Scientist: The target is an Actinomycetes protein containing a GntR-type helix-turn-helix domain. The site spans helices, a strand and loops, and the binder is a nanobody.

Target sequence: MNFQPDAEIDHEGPVTPYQQLAGILRARIKRGDWQPNRAISSETQLVQQYGLARTTVRRAIAVLVEEGLVFTVPQRGTYVAPQPEGSDGE

Starting nanobody: QVQLQQSGGGLVQAGGSLRLSCAASGRTDRILVMGWFRQAPGKEREFVGGIYYIWDKITYADSVRGRFTISRDDAKATVYLQMNSLKPEDTAVYYCATSPVNTQDLGRLDYLIWGQGTQVTVSS

Computed backbone of the complex, before any changes:
């Protein structure tokens, strides 16, 4: 199951909508739809874009938080993880 | 599941070049980082270099900077290690490794998935 950044949610298949959304958002981050240390779409925007319940959107975001891909800031949103400062040997 | 298949090692004279390949298969959408490591006999495994996919950023260990180049072919889910100006000290088994968990330090991550290893031998 390799999700594309422009995929739509399949409500009829065996993969749950929150797993699909997590995969889609991961692909969008890898594509550069949101830059490091910048907010991704809000929960409200994701609900509207994908037609999913807010709790489903929150579960998908929680997967990305566990992966270290994003972090949440209370009352501000969900942000793409910042890239390392002072990386060796560029 | 993700699997890593390595290729490209061998024997080369000092000053020569080799290109190693690490082809990923399976849930390649879950790959967030790729690291290259090497281990010489009797030595601890050391970080050589790697890629952060979400930042499209490549980093190298000091010992290989300027001589080794990492590149990727996303259509083939493959990462390459081009090794130039090889020295006898580069002799080792080389491994690629990956993780579905991101990191701030590619050299210190506990990687979950490892390639099978490829011997590189540099004769003087």

Colleague: Every structure and binding effect here is computed, not measured. Numbering runs sequentially along each chain, following no antibody scheme.

Scientist: Are V101A and T103R, together in CDR3, likely to harm binding?

Colleague: Yes, likely harmful, so the starting design remains the current lead. Position 101 only grazes target E67, as valine or alanine. R103 gains a hydrogen bond to the target's E66 backbone, and CDR2 adds contacts, but binder N102 stops resting against target G68 and binder Q104 loses its bond to target P82. Those losses may outweigh the gains, though neither edit can be blamed alone.

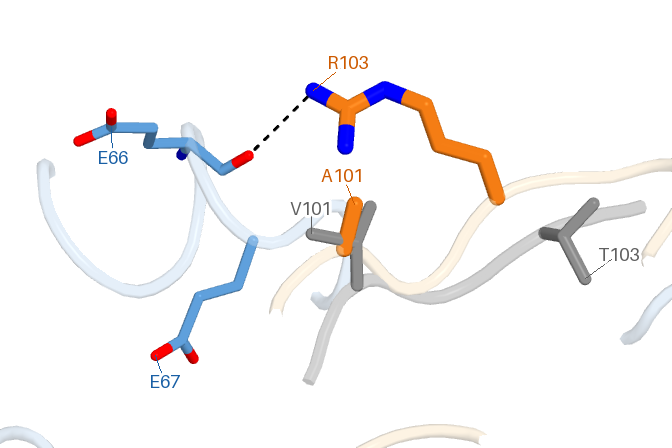
T103R and V101A near target E66 and E67, with old side chains gray, new ones orange and target residues blue. These views use one predicted model apiece and draw its polar contacts as dashes; only those that persist from model to model count as bonds in the text.

Scientist: Does T28Q with W55S disrupt association?

Colleague: Yes, severely in the prediction, which finds no reliable pose. In CDR1, T28 bonds to target N2 through its backbone. In CDR2, W55 lies against target P36 and A81 through P84, and hydrogen-bonds to the A81 backbone. Serine probably cannot cover that proline-rich surface, but this round doesn't separate the edits.

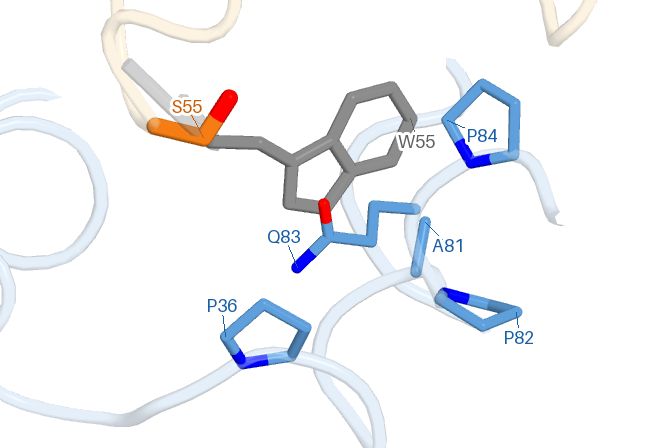
W55S laid onto the earlier pose, with target P36 and A81 through P84.

Scientist: Is L32F a gain or a loss?

Colleague: A large predicted loss, with no dependable placement. L32, in CDR1, nestles against target R26 and L69. Phenylalanine is also hydrophobic, so its bulkier, flat ring may simply fit badly.

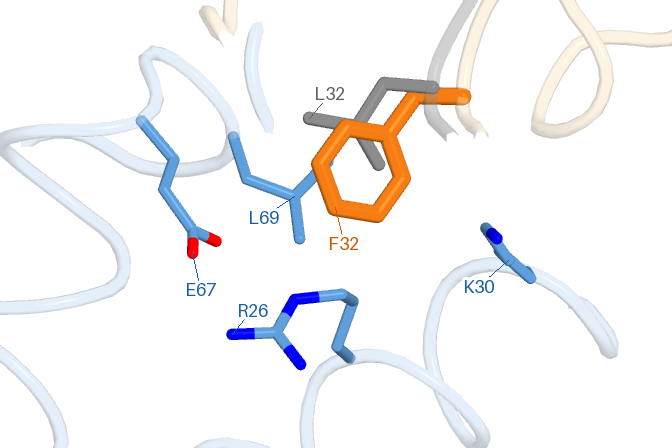
L32F laid onto the earlier pose, with target R26, K30, E67 and L69.

Scientist: What happens to binding with L106V?

Colleague: It is predicted to fall sharply, and the pose becomes uncertain. L106, in CDR3, has no consistent target contact in this design, so contacts don't explain the result. A beta-branched valine might alter the loop's shape.

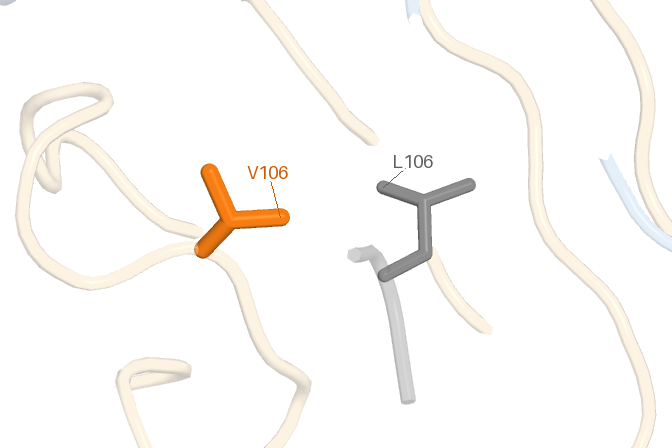
L106V laid onto the earlier pose, with no target residue close enough to draw.

Scientist: Does the D29G variant bind more tightly than the current lead?

Colleague: No, it is expected to bind far less tightly, without a clear pose. D29, in CDR1, forms a salt bridge with target R26, rests against target N2, and bonds through its backbone to target N2 and K30. Glycine removes the charge and may loosen that backbone.

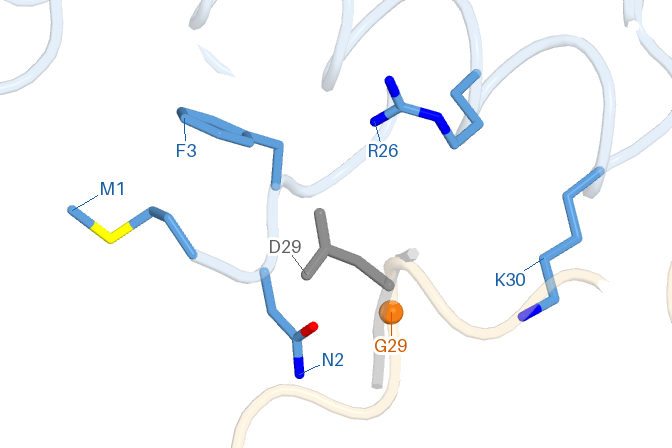
D29G with target M1, N2, F3, R26 and K30.

Scientist: Weaker or stronger with P100Y?

Colleague: Stronger, by prediction, so this becomes the current lead. Either residue at this CDR3 position only brushes target E67, while binder K57 newly meets target S87. Replacing the constrained proline may let the loop settle differently, but the local contacts offer no explanation.

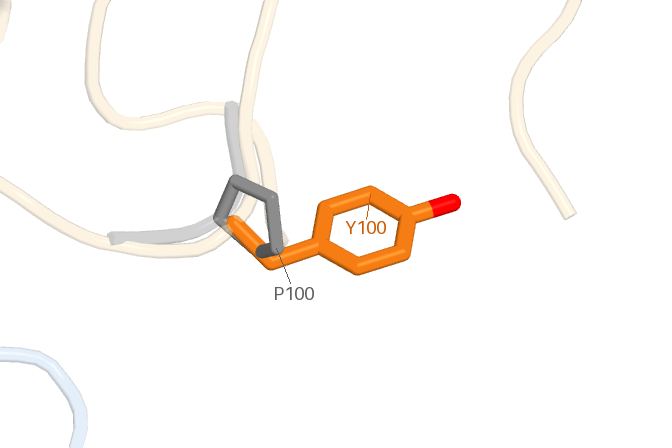
P100Y, with no target residue close enough to draw.

Scientist: Is T103R with Q104F likely to be harmful?

Colleague: No, a large benefit is predicted, and both edits join P100Y in the current lead. Q104 bonds to the target's P82 backbone and touches P84; F104 instead spreads across target P84, G86, S87 and D88. The pose shifts: binder F47 and Y52 engage target D88, and binder D29 bonds to target F3, while Y52 leaves target P84 and binder K57 releases target P84 and S87. A broad ring plausibly suits this tail of the target. Position 103 makes no stable contact before or after, but neither edit is tried alone, so they share the credit.

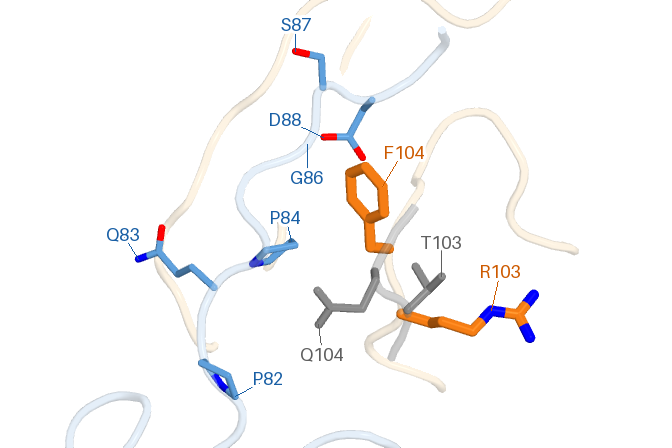
Q104F and T103R with target P82, Q83, P84, G86, S87 and D88.

Scientist: Does G26A with T28S disrupt association?

Colleague: Yes, modelled association suffers greatly. In the current lead, both CDR1 residues bond through their backbones to target N2. A26 loses contact, S28 only skims N2, and binder R27 lets go of target M1 as the pose shifts. New contacts elsewhere, including binder L32 with target E67, apparently don't compensate. Glycine may allow a bend that alanine resists, though either edit could be responsible.

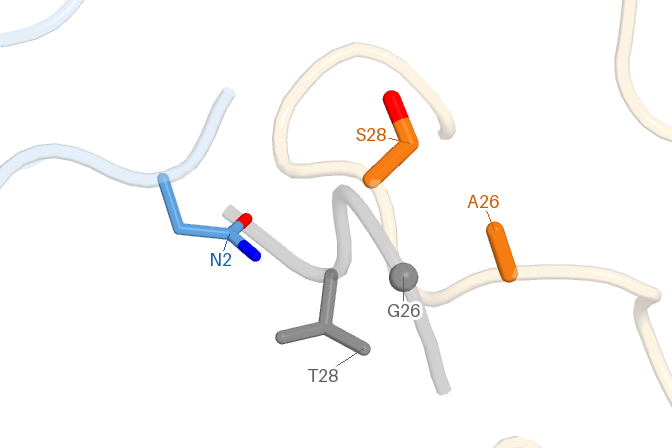
T28S and G26A with target N2.

Scientist: Would you call I31W a gain or a loss?

Colleague: A heavy computed loss, leaving no trustworthy pose. I31, in CDR1, holds target K30 by a backbone hydrogen bond. Tryptophan could in principle make that too, so I suspect its bulk displaces the loop.

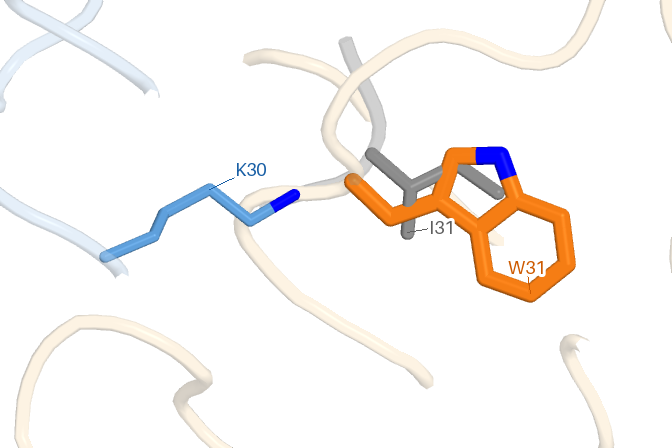
I31W laid onto the earlier pose, with target K30.

Scientist: What happens to binding with L106R?

Colleague: It likely drops a long way. In the current lead, L106 lies against target D88 and bonds to it through the backbone. Arginine might seem a natural partner for aspartate, yet R106 finds no lasting contact. The pose moves, and binder G26 and R27 lose their hold on target N2 and M1. Leucine's shape may matter more here than an opposite charge.

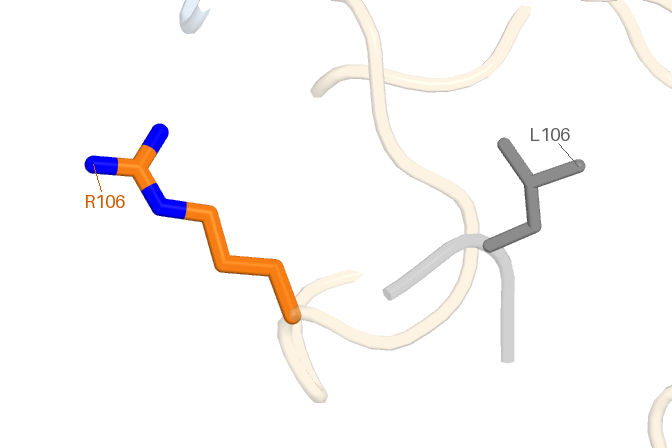
L106R, with the old binder laid onto the new pose and no target residue close enough to draw.

Scientist: Does F104L with D105S bind more tightly than the current lead?

Colleague: No, far less tightly, as modelled. Where F104 covers the target's tail, L104 only grazes its S87 and G89. Binder D105, despite their shared charge, lies against target D88, and it bonds to the target's G89 backbone; serine does neither. The pose shifts and CDR1 loses contacts with target M1 and N2. Any relief from repulsion seems outweighed, though the edits' effects can't be separated.

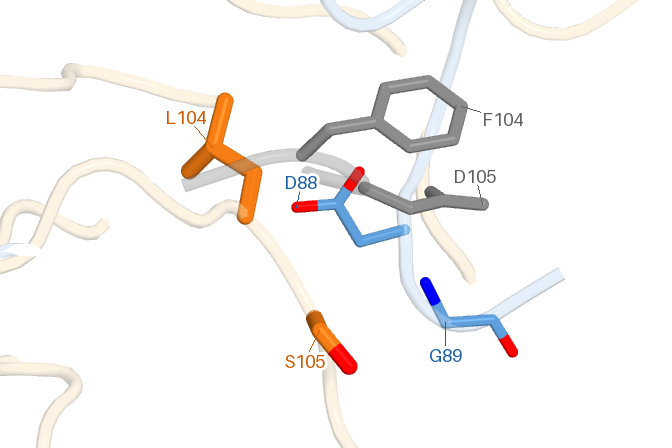
F104L and D105S, the old binder laid onto the new pose, with target D88 and G89.

Scientist: Weaker or stronger with R30Y?

Colleague: Much weaker in the prediction, with no settled pose. Binder R30 has a salt bridge to target E67 in the starting design, but in the current lead it merely sits near the similarly charged target R26. Removing that repulsion ought to help, so the contacts don't account for the loss.

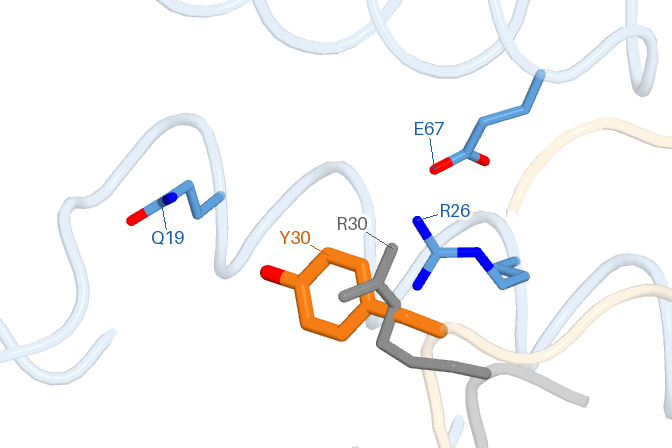
R30Y with target Q19, R26 and E67.

Scientist: Is L32Q likely to harm binding?

Colleague: Yes, serious harm is predicted, and the binder can't be placed reliably. Glutamine is near leucine in size, but its polar amide probably suits target L69 and the hydrocarbon stem of target R26 poorly.

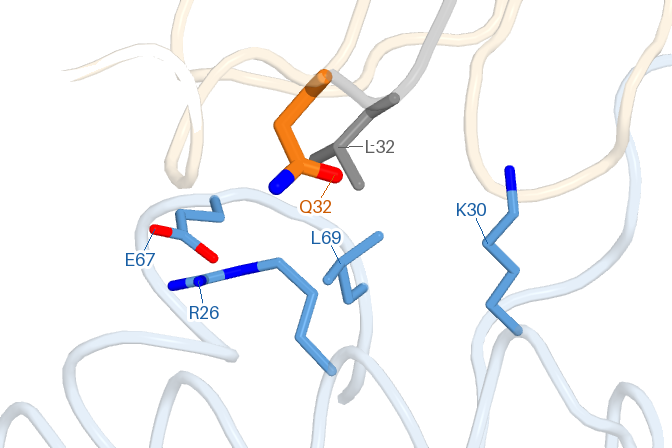
L32Q with target R26, K30, E67 and L69.

Scientist: Does F104Y with L106K disrupt association?

Colleague: Yes, the computed disruption is severe, and no convincing pose emerges. Tyrosine adds a hydroxyl to the ring lying along the target's tail, while lysine puts a charge where leucine meets target D88. Either polar group could be costly to bury. Position 106 has already fared badly with valine and arginine, so tyrosine needn't be the cause.

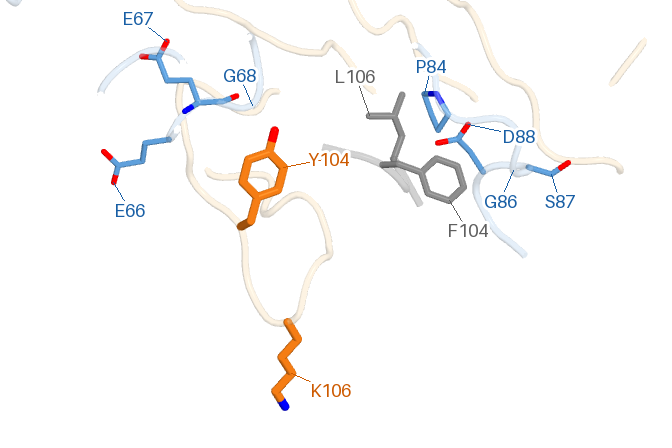
F104Y and L106K laid onto the earlier pose, with target E66 through G68, P84 and G86 through D88.

Scientist: Is D29N a gain or a loss, in your view?

Colleague: A major predicted loss, with the pose unresolved. In the current lead, D29 touches target N2 and hydrogen-bonds with target N2, F3 and K30. Asparagine keeps the shape but drops the charge. Together with the glycine round, that suggests the carboxylate matters, even though the earlier salt bridge to target R26 is absent here.

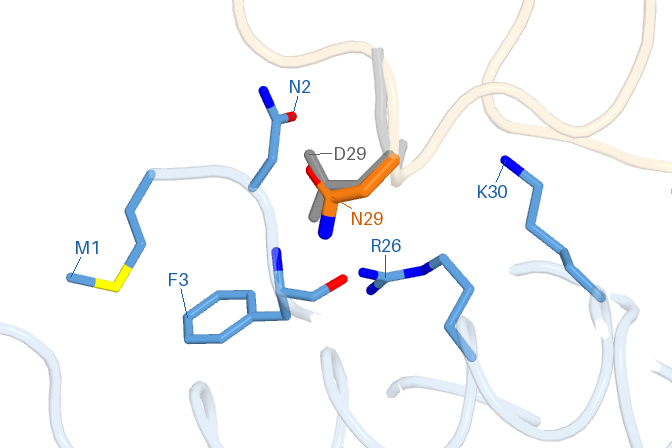
D29N laid onto the earlier pose, with target M1, N2, F3, R26 and K30.

Scientist: What happens to binding with R30E and F104Y?

Colleague: It is expected to fall steeply, with no credible pose. Glutamate could attract target R26 where arginine repels it, yet no benefit shows. Binder R30 may have a structural role, or the hydroxyl at 104 may disturb the fit against the target's tail. F104Y again comes paired, so its own effect is unknown.

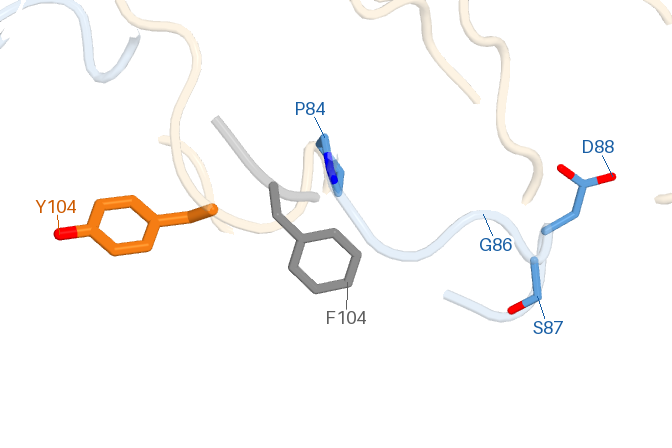
F104Y with target P84, G86, S87 and D88.

Scientist: Does the L32Y variant bind more tightly than the current lead?

Colleague: No, far less tightly by prediction, and its placement is uncertain. With phenylalanine and glutamine also losing, the spot against target R26 and L69 seems to need both modest size and a nonpolar surface.

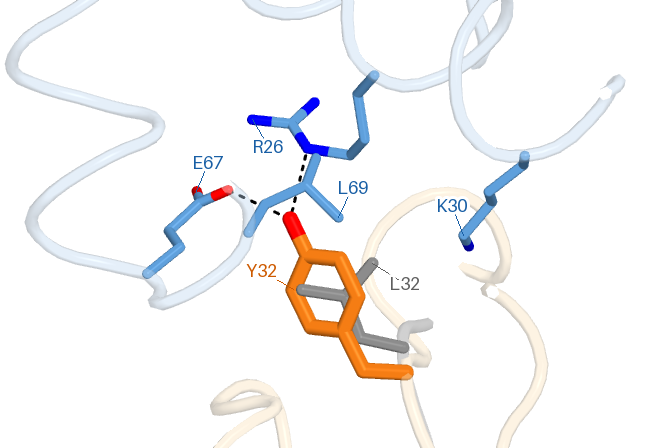
L32Y with target R26, K30, E67 and L69.

Scientist: Weaker or stronger with G26P and I31V?

Colleague: Far weaker, as computed. Position 26 loses its backbone bond to target N2, position 31 loses its bond to target K30, and binder R27 leaves target M1, although CDR2 gains contacts along the tail. Proline restricts the backbone and valine shortens the side chain; either might pull CDR1 out of position.

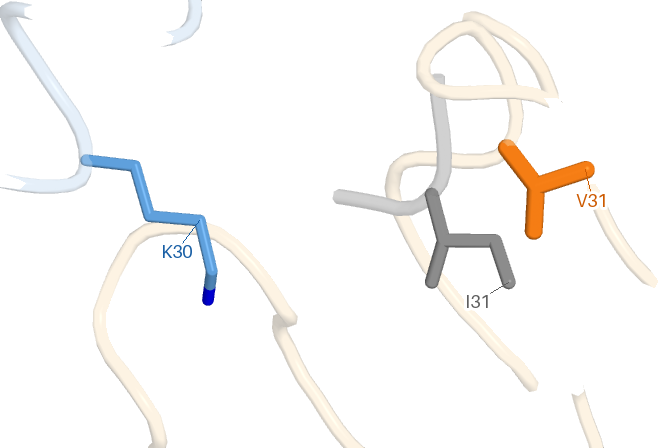
I31V with target K30.

Scientist: Which design is best overall?

Colleague: The one carrying P100Y, T103R and Q104F. It is predicted to bind far better than the start, with a confidently modelled interface.

Its sequence: QVQLQQSGGGLVQAGGSLRLSCAASGRTDRILVMGWFRQAPGKEREFVGGIYYIWDKITYADSVRGRFTISRDDAKATVYLQMNSLKPEDTAVYYCATSYVNRFDLGRLDYLIWGQGTQVTVSS

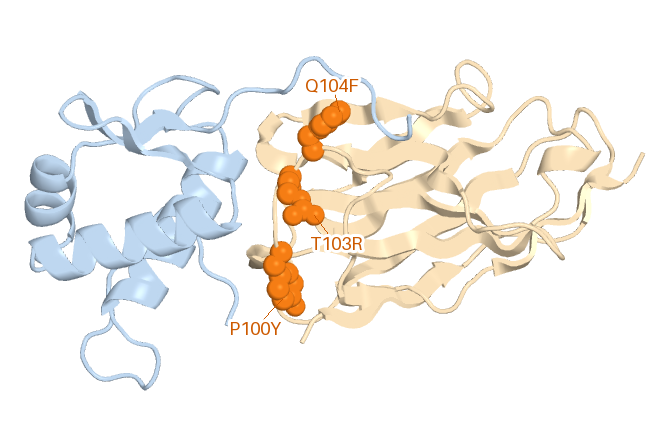
The whole final complex, target pale blue and binder pale orange, with side chains that differ from the start as orange spheres.

Scientist: What does this target want from a binder?

Colleague: The predictions favor an unchanged CDR1, whose backbone at G26, T28, D29 and I31 bonds to target N2 or K30. They prefer aspartate at 29, arginine at 30, isoleucine at 31, and leucine at 32 against target R26 and L69. In CDR2, hydrophobic I54 meets target I29 and L69, and W55's large ring covers the proline-rich patch, though I54 is never varied and W55 never alone.

The predicted gains come from CDR3: tyrosine at 100, and arginine at 103 together with phenylalanine at 104. Binder N102 bonds to the backbone of target E67 and G68, while binder F47, Y52, T59, F104, D105 and L106 gather around target D88, with leucine preferred at 106.

The predictions argue against aromatic or polar residues at 32, great bulk at 31, removing the charge at 29, and valine or a positive charge at 106. They also discourage editing on charge pairing alone: every variant that removes an apparent repulsion at binder 30 or 105 is predicted to bind far worse.